Shaping a nanobody against chorismate mutase

The starting design is a 126-residue nanobody that rests all three of its binding loops, CDR1 to CDR3, against a patch of helices and loops on a bacterial chorismate mutase. Every structure and binding outcome here comes from computational prediction, with nothing measured.

The target sequence is: MAVRAIRGATQLDVDEREHLFARTRELVAEVLAQNEVDTEALISVVFTCTPDLTSDFPAAAAREMGLGDVPLLCAVEIAVPHALPRVVRLMAHADLDVPRGAVRHVYLHGATALRRDLAQ

The starting nanobody is: EVQLVESGGGLVQPGGSLRLSCAASGFYFVIYYMSWVRQAPGKGLEWIGRISLRGIAYYNPSLKSLVTISRDNSKNTLYLQMNSLRAEDTATYYCARGASSRRRTPEDEIAALDYWGQGTTVTVSS

A model of the two together, with the target as the first chain:
Amino acid sequence: MAVRAIRGATQLDVDEREHLFARTRELVAEVLAQNEVDTEALISVVFTCTPDLTSDFPAAAAREMGLGDVPLLCAVEIAVPHALPRVVRLMAHADLDVPRGAVRHVYLHGATALRRDLAQ
Amino acid sequence: EVQLVESGGGLVQPGGSLRLSCAASGFYFVIYYMSWVRQAPGKGLEWIGRISLRGIAYYNPSLKSLVTISRDNSKNTLYLQMNSLRAEDTATYYCARGASSRRRTPEDEIAALDYWGQGTTVTVSS
């Protein structure tokens, strides 16, 4: 067992609460599934939203999934003018039994464009 | 309102096969480990196995050759396939939800289960 960091990102079509929640739940579920993370092994999740997303907190969606005992934080992403819009990111920390290189980072919908830097 | 509803139990002849189902509702099934546990008449609980979010199953070594656990996340359903059944497999079979953040002993697996179904009864007899 070691503490590992897992990156994730997704993109919204529109800044509406239910859509934000649906896309956040999808992202969180995929992060946990691809890395076989038991919810009790999840240490923390930090969410960021690009500045164009103001409809609600992604952490509220995670609480509705049953992660209310996990420390969650929401922050705004830095406002870089050419950055991809309507993006929700997360950084999760968890106790995993894999080397750092075996961690599965998750990029969904339009956020797959962010994965290009991982393919170099 | 977590609900787990088992089905598919009944009378089966020795050597027969049976597939049990567990329908889950009231929680996000896809992010939980799910387990099967059984209790023979007059006996204690026996952990059968668990299945991970991605469908990787871990079994009680004493039952490994008899059972296969699977899940269908699109239907929120957990399955237990049992083959080559014997009279000693007569029991009430429970579906249960739990989280195990650590590799635990089989005894600790039962202690980690937080919600249980009502069970479905399997009777193996001629």
């Amino acid at each position: 067992m070691a503490v590992r960091a897992i990156r994730g990102a997704t993109q919204l079509d529109v800044d509406e609460r239910e859509h934000l929640f649906a896309r956040t739940r999808e992202l969180v579920a995929e992060v946990l599934a691809q890395n076989e993370v038991d919810t009790e092994a999840l240490i923390s999740v930090v969410f960021t939203c690009t500045p164009d997303l103001t409809s609600d907190f992604p952490a509220a969606a995670a609480r509705e999934m049953g992660l209310g005992d996990v420390p969650l934080l929401c922050a705004v992403e830095i406002a870089v003018p050419h950055a991809l819009p309507r993006v929700v990111r997360l950084m999760a920390h968890a106790d995993l039994d894999v080397p750092r290189g075996a961690v599965r980072h998750v990029y969904l919908h339009g956020a797959t464009a962010l994965r290009r830097d991982l393919a170099q | 309102e977590v609900q787990l509803v088992e089905s598919g139990g009944g009378l089966v002849q020795p050597g027969g096969s049976l597939r049990l189902s567990c329908a889950a509702s009231g929680f996000y099934f896809v992010i939980y480990y799910m387990s099967w546990v059984r209790q023979a008449p007059g006996k204690g609980l026996e952990w059968i196995g668990r299945i991970s979010l991605r469908g990787i199953a871990y079994y009680n070594p004493s039952l490994k050759s008899l059972v296969t656990i699977s899940r269908d996340n699109s239907k929120n359903t957990l399955y237990l396939q049992m083959n080559s059944l014997r009279a000693e497999d007569t029991a009430t079979y429970y579906c249960a939800r739990g989280a195990s953040s650590r590799r635990r002993t089989p005894e600790d697996e039962i202690a980690a289960l937080d919600y249980w179904g009502q069970g479905t009864t399997v009777t193996v007899s001629s």

Residues are numbered sequentially along each chain, not by an antibody scheme, and all changes are in the binder. Its CDR1 covers a hydrophobic patch around target Leu32, Met65 and Leu67. CDR2 meets target Ala33 and Glu36, while CDR3 lies along the target's acidic Asp38, Glu40 and Asp95. Each design is compared with the template, the best design so far.

In CDR2, Ser52 hydrogen-bonds to target Glu36, while Arg54 forms a salt bridge with it and lies against target Ala33 and Gln34. How does Ser52Tyr/Arg54Tyr affect binding? It is predicted to become less favourable, and no reliable pose emerges. Lost charge pairing or crowding by the rings could be responsible.

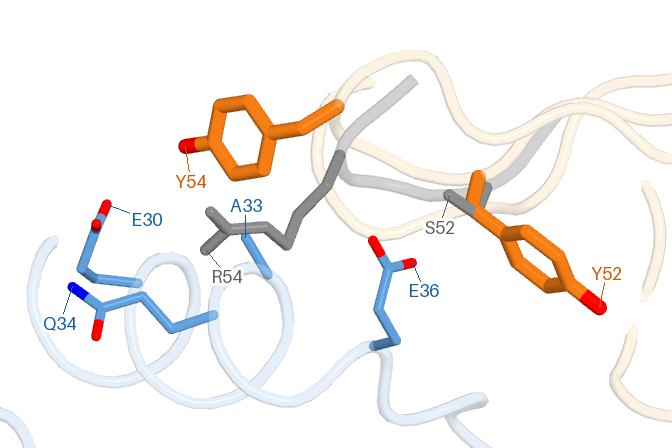
Ser52Tyr/Arg54Tyr is laid onto the template's pose near target Ala33, Gln34 and Glu36, with old side chains gray, new ones orange and target residues blue. Dashes in these pictures mark polar contacts in a single prediction; a bond that most other predictions lack is treated as absent in the text.

Ile31 in CDR1 nestles among target Ala29, Leu32, Met65 and Leu67, while Arg104 in CDR3 has no consistent partner. Is Ile31Leu/Arg104Phe a better binder? No, it is predicted to bind worse. Its placement is uncertain, and although leucine may fit the patch less well, either change could be at fault.

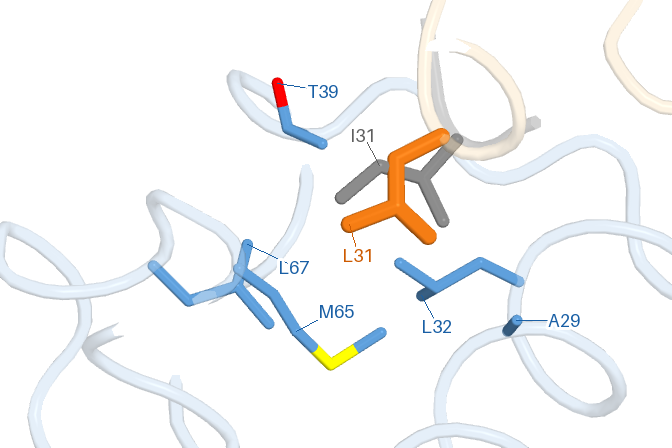
Ile31Leu is shown with target Ala29, Leu32, Met65 and Leu67.

Tyr32 in CDR1 grazes target Thr39, Met65 and Gly66, and Arg103 in CDR3 makes no lasting contact. Does Tyr32Pro/Arg103Lys increase binding, decrease it or leave it unchanged? Predicted binding decreases. There is no dependable pose to inspect, but proline removes the aromatic ring and may distort the loop.

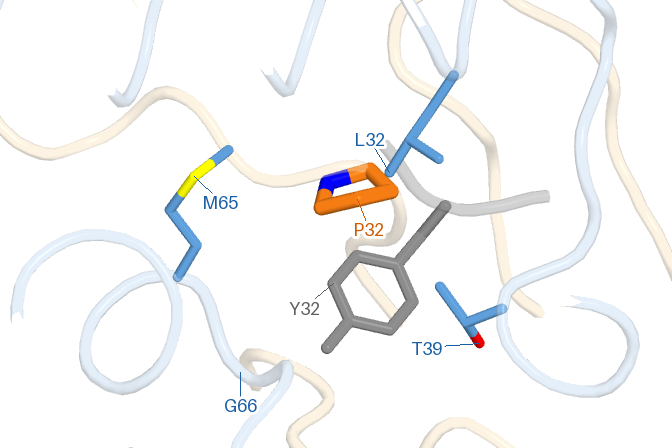
Tyr32Pro is shown with target Thr39, Met65 and Gly66.

Leu53 in CDR2 leans on target Leu32 and Ala33. Does Leu53Tyr gain or lose affinity? It loses predicted affinity and finds no convincing placement. Tyrosine may be too bulky for this spot against the helix.

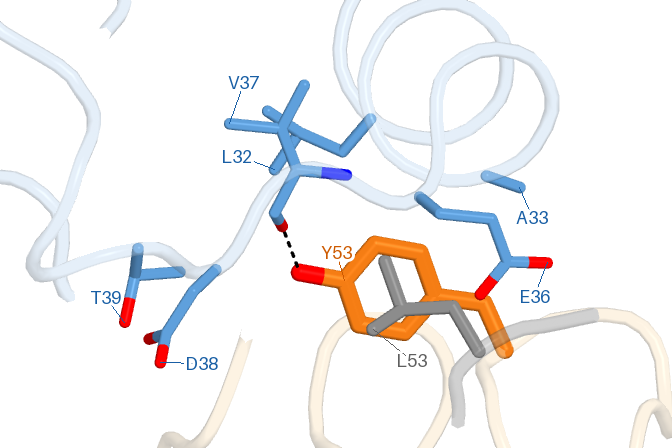
Leu53Tyr appears beside target Leu32, Ala33 and Glu36.

Next to the loosely engaged Tyr32, the binder's Tyr33 rests on target Asp38. Does Tyr32Phe/Tyr33Phe bring stronger binding? Yes, modelled binding strengthens, and this becomes the template. Phe32 settles against target Thr39 and Gly66, and Phe33 spreads across target Glu36, Val37 and Asp38, although binder Ser100 loses its backbone hydrogen bond to Asp38. Shedding the hydroxyls probably lets the rings sit closer, but their separate contributions are unknown.

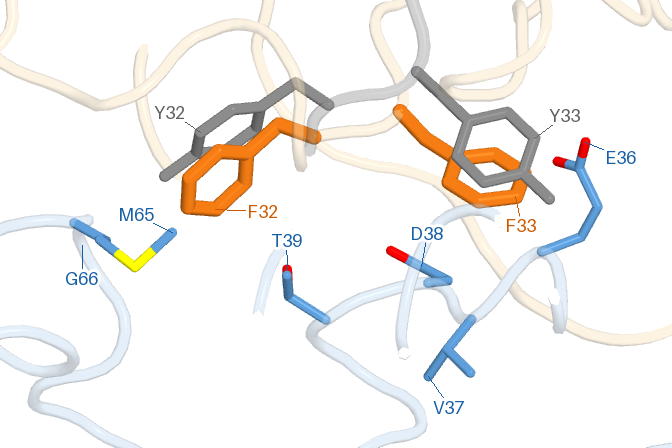
Tyr32Phe/Tyr33Phe is shown with target Glu36, Val37, Asp38, Thr39 and Gly66.

Asp114 in CDR3 sits near another negative charge, target Glu40. What does Asp114Arg do to the favourability of binding? It goes up in the prediction, and the change is kept. Arg114 forms a salt bridge with target Asp69, so the charge reversal likely replaces repulsion with attraction.

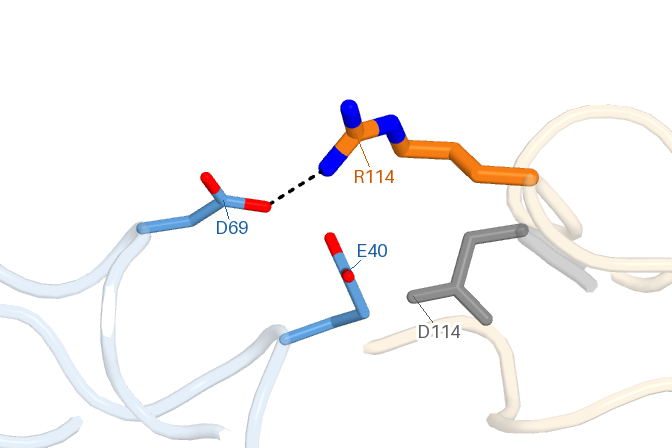
Asp114Arg is shown with target Glu40 and Asp69.

Tyr28 in CDR1 lies against target Arg25 and Met65, sharing a backbone hydrogen bond with the latter, while Phe33 covers target Glu36 to Asp38. Would Tyr28Arg/Phe33Leu make a better binder? No, it is predicted to bind far worse, with no trustworthy pose. Losing both rings may cost packing, and the new arginine may repel target Arg25.

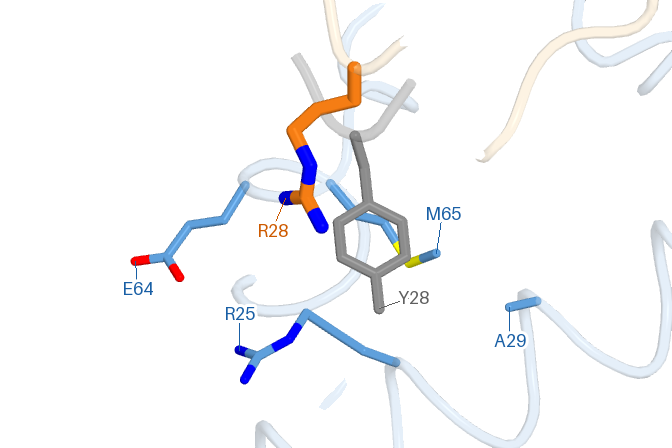
Tyr28Arg appears with target Arg25, Glu64 and Met65.

Tyr28Leu/Ile56Asn replaces that same tyrosine and a CDR2 isoleucine that skims target Glu36. Does binding rise, fall or hold? Computed binding falls. Leu28 keeps the packing and backbone bond with target Met65 but loses Arg25, while Asn56 hydrogen-bonds to target Glu36 and CDR3 contacts shift. The new contacts may not make up for the missing ring.

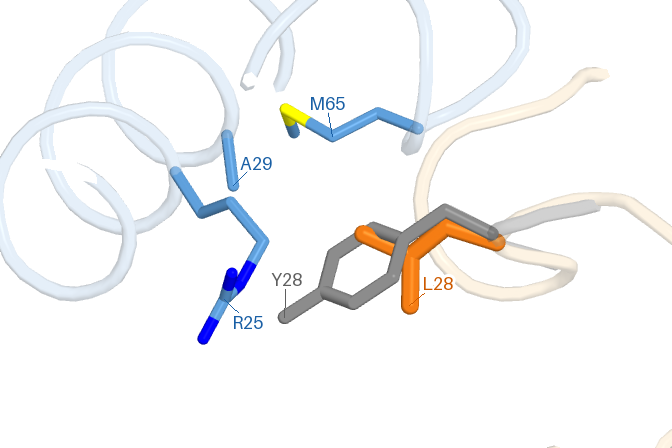
Tyr28Leu is shown with target Arg25, Ala29 and Met65.

Ser52 still hydrogen-bonds to target Glu36, and Arg103 now brushes target Asp38 and Asp97. Is affinity gained or lost with Ser52Ile/Arg103Met? Much of the predicted affinity is lost. Ile52 touches Glu36 without a hydrogen bond, binder Arg54 stops packing there, and Met103 has no stable partner. Covering a carboxylate with a nonpolar group is a plausible cause.

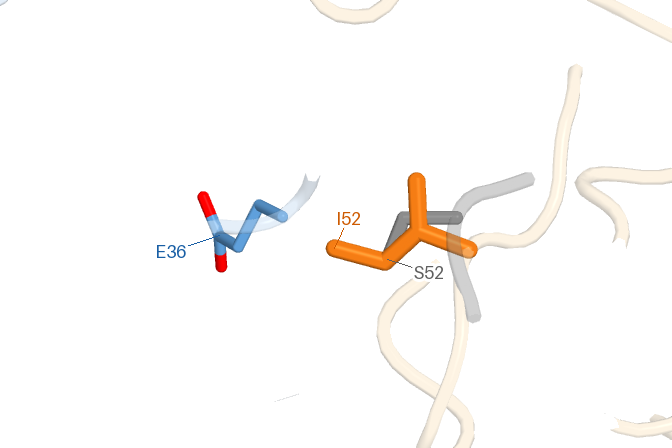
Ser52Ile is shown beside target Glu36.

Phe33 spans target Glu36, Val37 and Asp38. Does Phe33Ile strengthen binding? No, modelled binding weakens. Ile33 reaches only Asp38, and binder Ser52 loses its hydrogen bond to target Glu36. The broad ring seems both to cover this loop and to support its CDR2 neighbour.

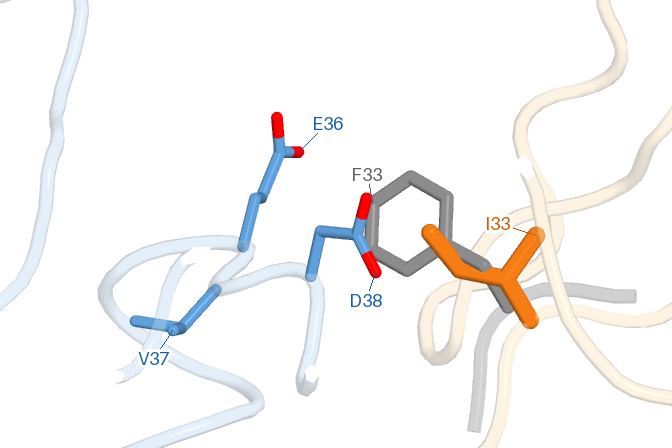
Phe33Ile appears with target Glu36, Val37 and Asp38.

Ile31 occupies the hydrophobic patch, and Ala99 in CDR3 just reaches target Asp38 and Glu40. How does binding respond to Ile31Asp/Ala99Lys? It is predicted to be far less favourable, and the pose is unresolved. Burying aspartate among nonpolar side chains is probably costly, though the lysine may contribute.

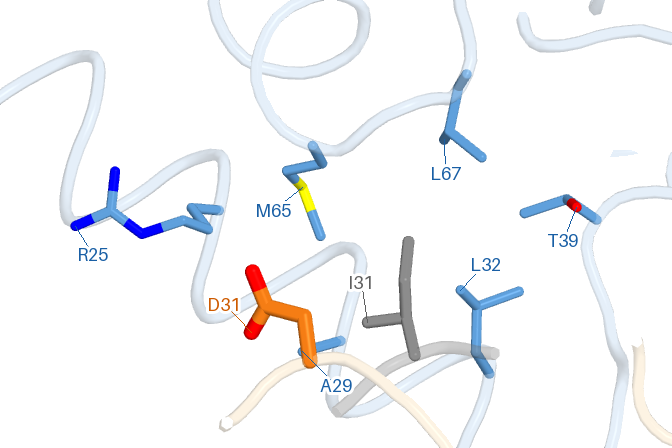
Ile31Asp is shown with target Ala29, Leu32, Met65 and Leu67.

Arg97, at the base of CDR3, makes only glancing contact with target Gly66. Is Arg97Asn an improvement on the template? No, it is expected to bind far worse. Asn97 has no persistent target contact, but so small a difference does not explain the drop. Arginine may help hold the binder's loops in shape.

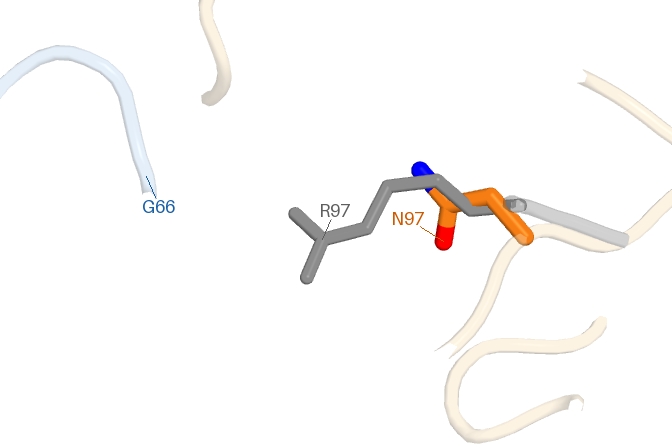
Arg97Asn is shown near target Gly66.

Arg54 hydrogen-bonds to the backbone of target Ala33 and lies along Ala33, Gln34 and Glu36, while binder Ser100 lightly touches target Asp38. Is binding increased, decreased or unchanged by Arg54Ser/Ser100Thr? It is decreased in the prediction. Ser54 hydrogen-bonds to target Glu36, Thr100 makes a backbone hydrogen bond to target Asp38, and binder Arg102 gains a salt bridge with target Asp95. These gains may not replace the packing of the long Arg54 side chain.

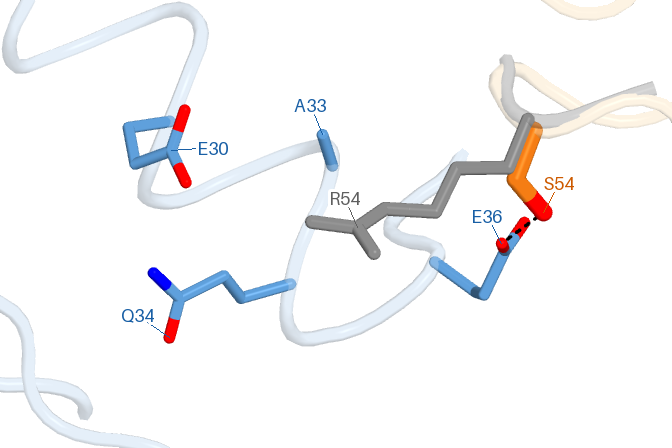
Arg54Ser appears with target Ala33, Gln34 and Glu36.

Phe32 sits against target Thr39 and Gly66. Does Phe32Thr add affinity or cost it? Predicted affinity drops sharply. Thr32 makes no lasting contact, binder Tyr28 loses its backbone bond to target Met65, and binder Ile31 leaves target Leu67. The ring appears to help seat the whole of CDR1.

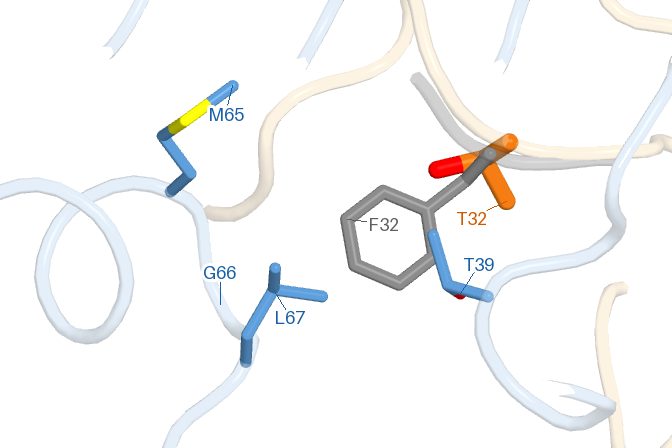
Phe32Thr is shown with target Thr39, Met65, Gly66 and Leu67.

Ile31Val/Phe32Ser changes both the isoleucine in the hydrophobic patch and the ring on target Thr39 and Gly66. Does stronger binding result? No, computed binding is much weaker, with no well-defined pose. The smaller side chains probably leave this surface underfilled.

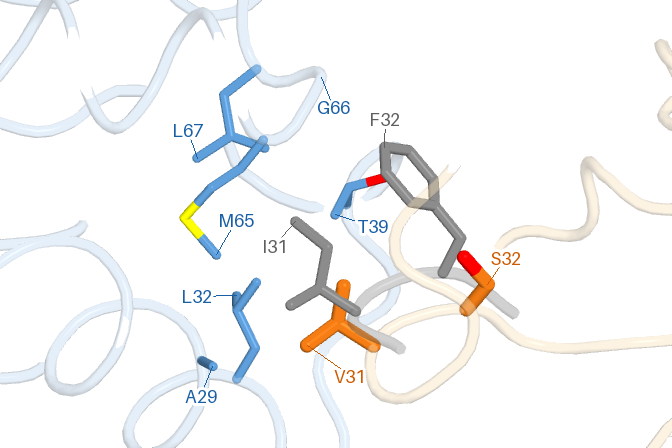
Ile31Val/Phe32Ser is shown with target Leu32, Thr39, Met65, Gly66 and Leu67.

Ala57 in CDR2 has no regular target contact, and Arg103 only skirts target Asp38 and Asp97. How does Ala57Thr/Arg103Ala affect binding? It is predicted to become more favourable, and both changes join the template. Neither new residue steadily touches the target. However, binder Arg54 gains a backbone hydrogen bond to target Glu36, and binder Ser101 trades packing on target Ala41 for hydrogen bonds to Asp38. The benefit may be indirect, through loop shape, and cannot be assigned to either change alone.

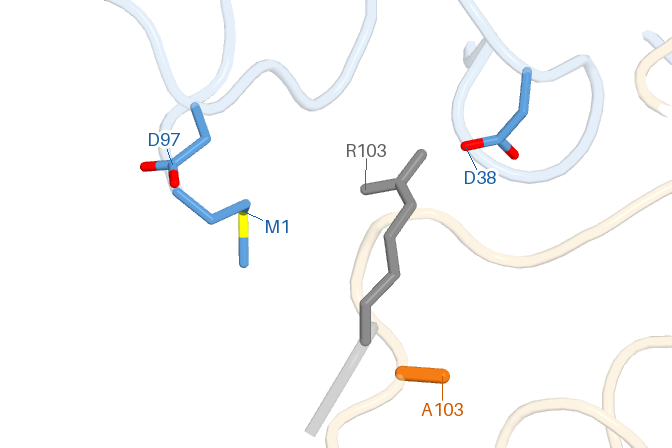
Arg103Ala appears with target Met1, Asp38 and Asp97.

Ile31 still contacts target Ala29, Leu32, Met65 and Leu67. Is Ile31Met the better binder? No, it is predicted to bind far worse. Met31 loses Ala29 but keeps the others, and binder Tyr28 gains a hydrogen bond to target Arg25. These shifts hardly explain so large a loss, though flexible methionine may fit less snugly than branched isoleucine.

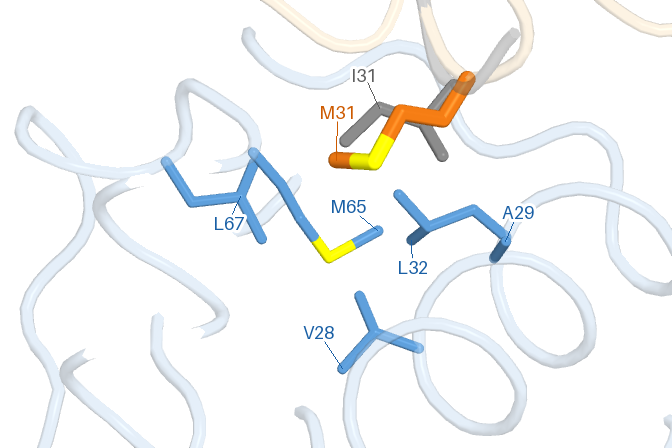
Ile31Met is shown with target Ala29, Leu32, Met65 and Leu67.

The best design overall carries Tyr32Phe/Tyr33Phe/Ala57Thr/Arg103Ala/Asp114Arg. It is predicted to bind far better than the start, with moderate confidence in its modelled interface.

Its sequence is: EVQLVESGGGLVQPGGSLRLSCAASGFYFVIFFMSWVRQAPGKGLEWIGRISLRGITYYNPSLKSLVTISRDNSKNTLYLQMNSLRAEDTATYYCARGASSRARTPEDEIAALRYWGQGTTVTVSS

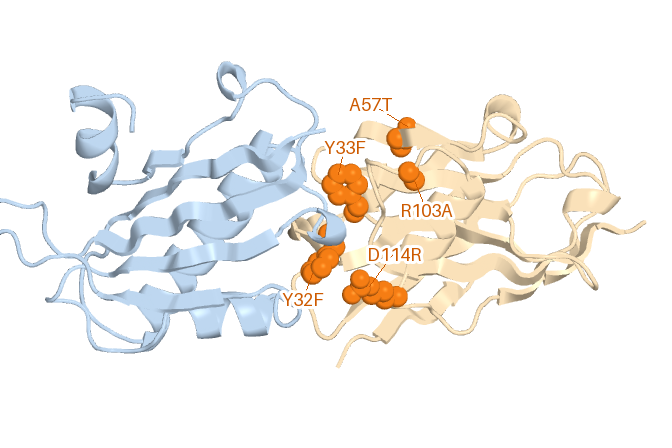
The final complex has the target in pale blue and the binder in pale orange, with side chains that differ from the start as orange spheres.

Against this target, the predictions favour a closely fitted, hydrophobic CDR1. That means Tyr28 against target Arg25 and Met65, Ile31 in the patch around target Leu32 and Leu67, and phenylalanines at binder positions 32 and 33 covering target Glu36 to Thr39 and Gly66. In CDR2 they favour a small hydrogen-bonding Ser52 and a long, positive Arg54 at target Glu36, with Leu53 against the helix.

In CDR3 they favour polar and positive partners for the target's acids. In the final model, binder Ser101 bonds to target Asp38, Arg102 pairs with target Asp95, Arg114 now pairs with target Glu40, and Tyr115 bonds to target Asp69. Binder Arg97 is worth keeping despite its scant contact, whereas Arg103 can go.

The predictions argue against replacing the CDR1 rings with nonaromatic side chains, adding bulk at binder positions 52 and 53, or leaving an acid at 114. Every design that replaces Ile31 also fares worse, even with another hydrophobic residue, though only methionine is tried alone.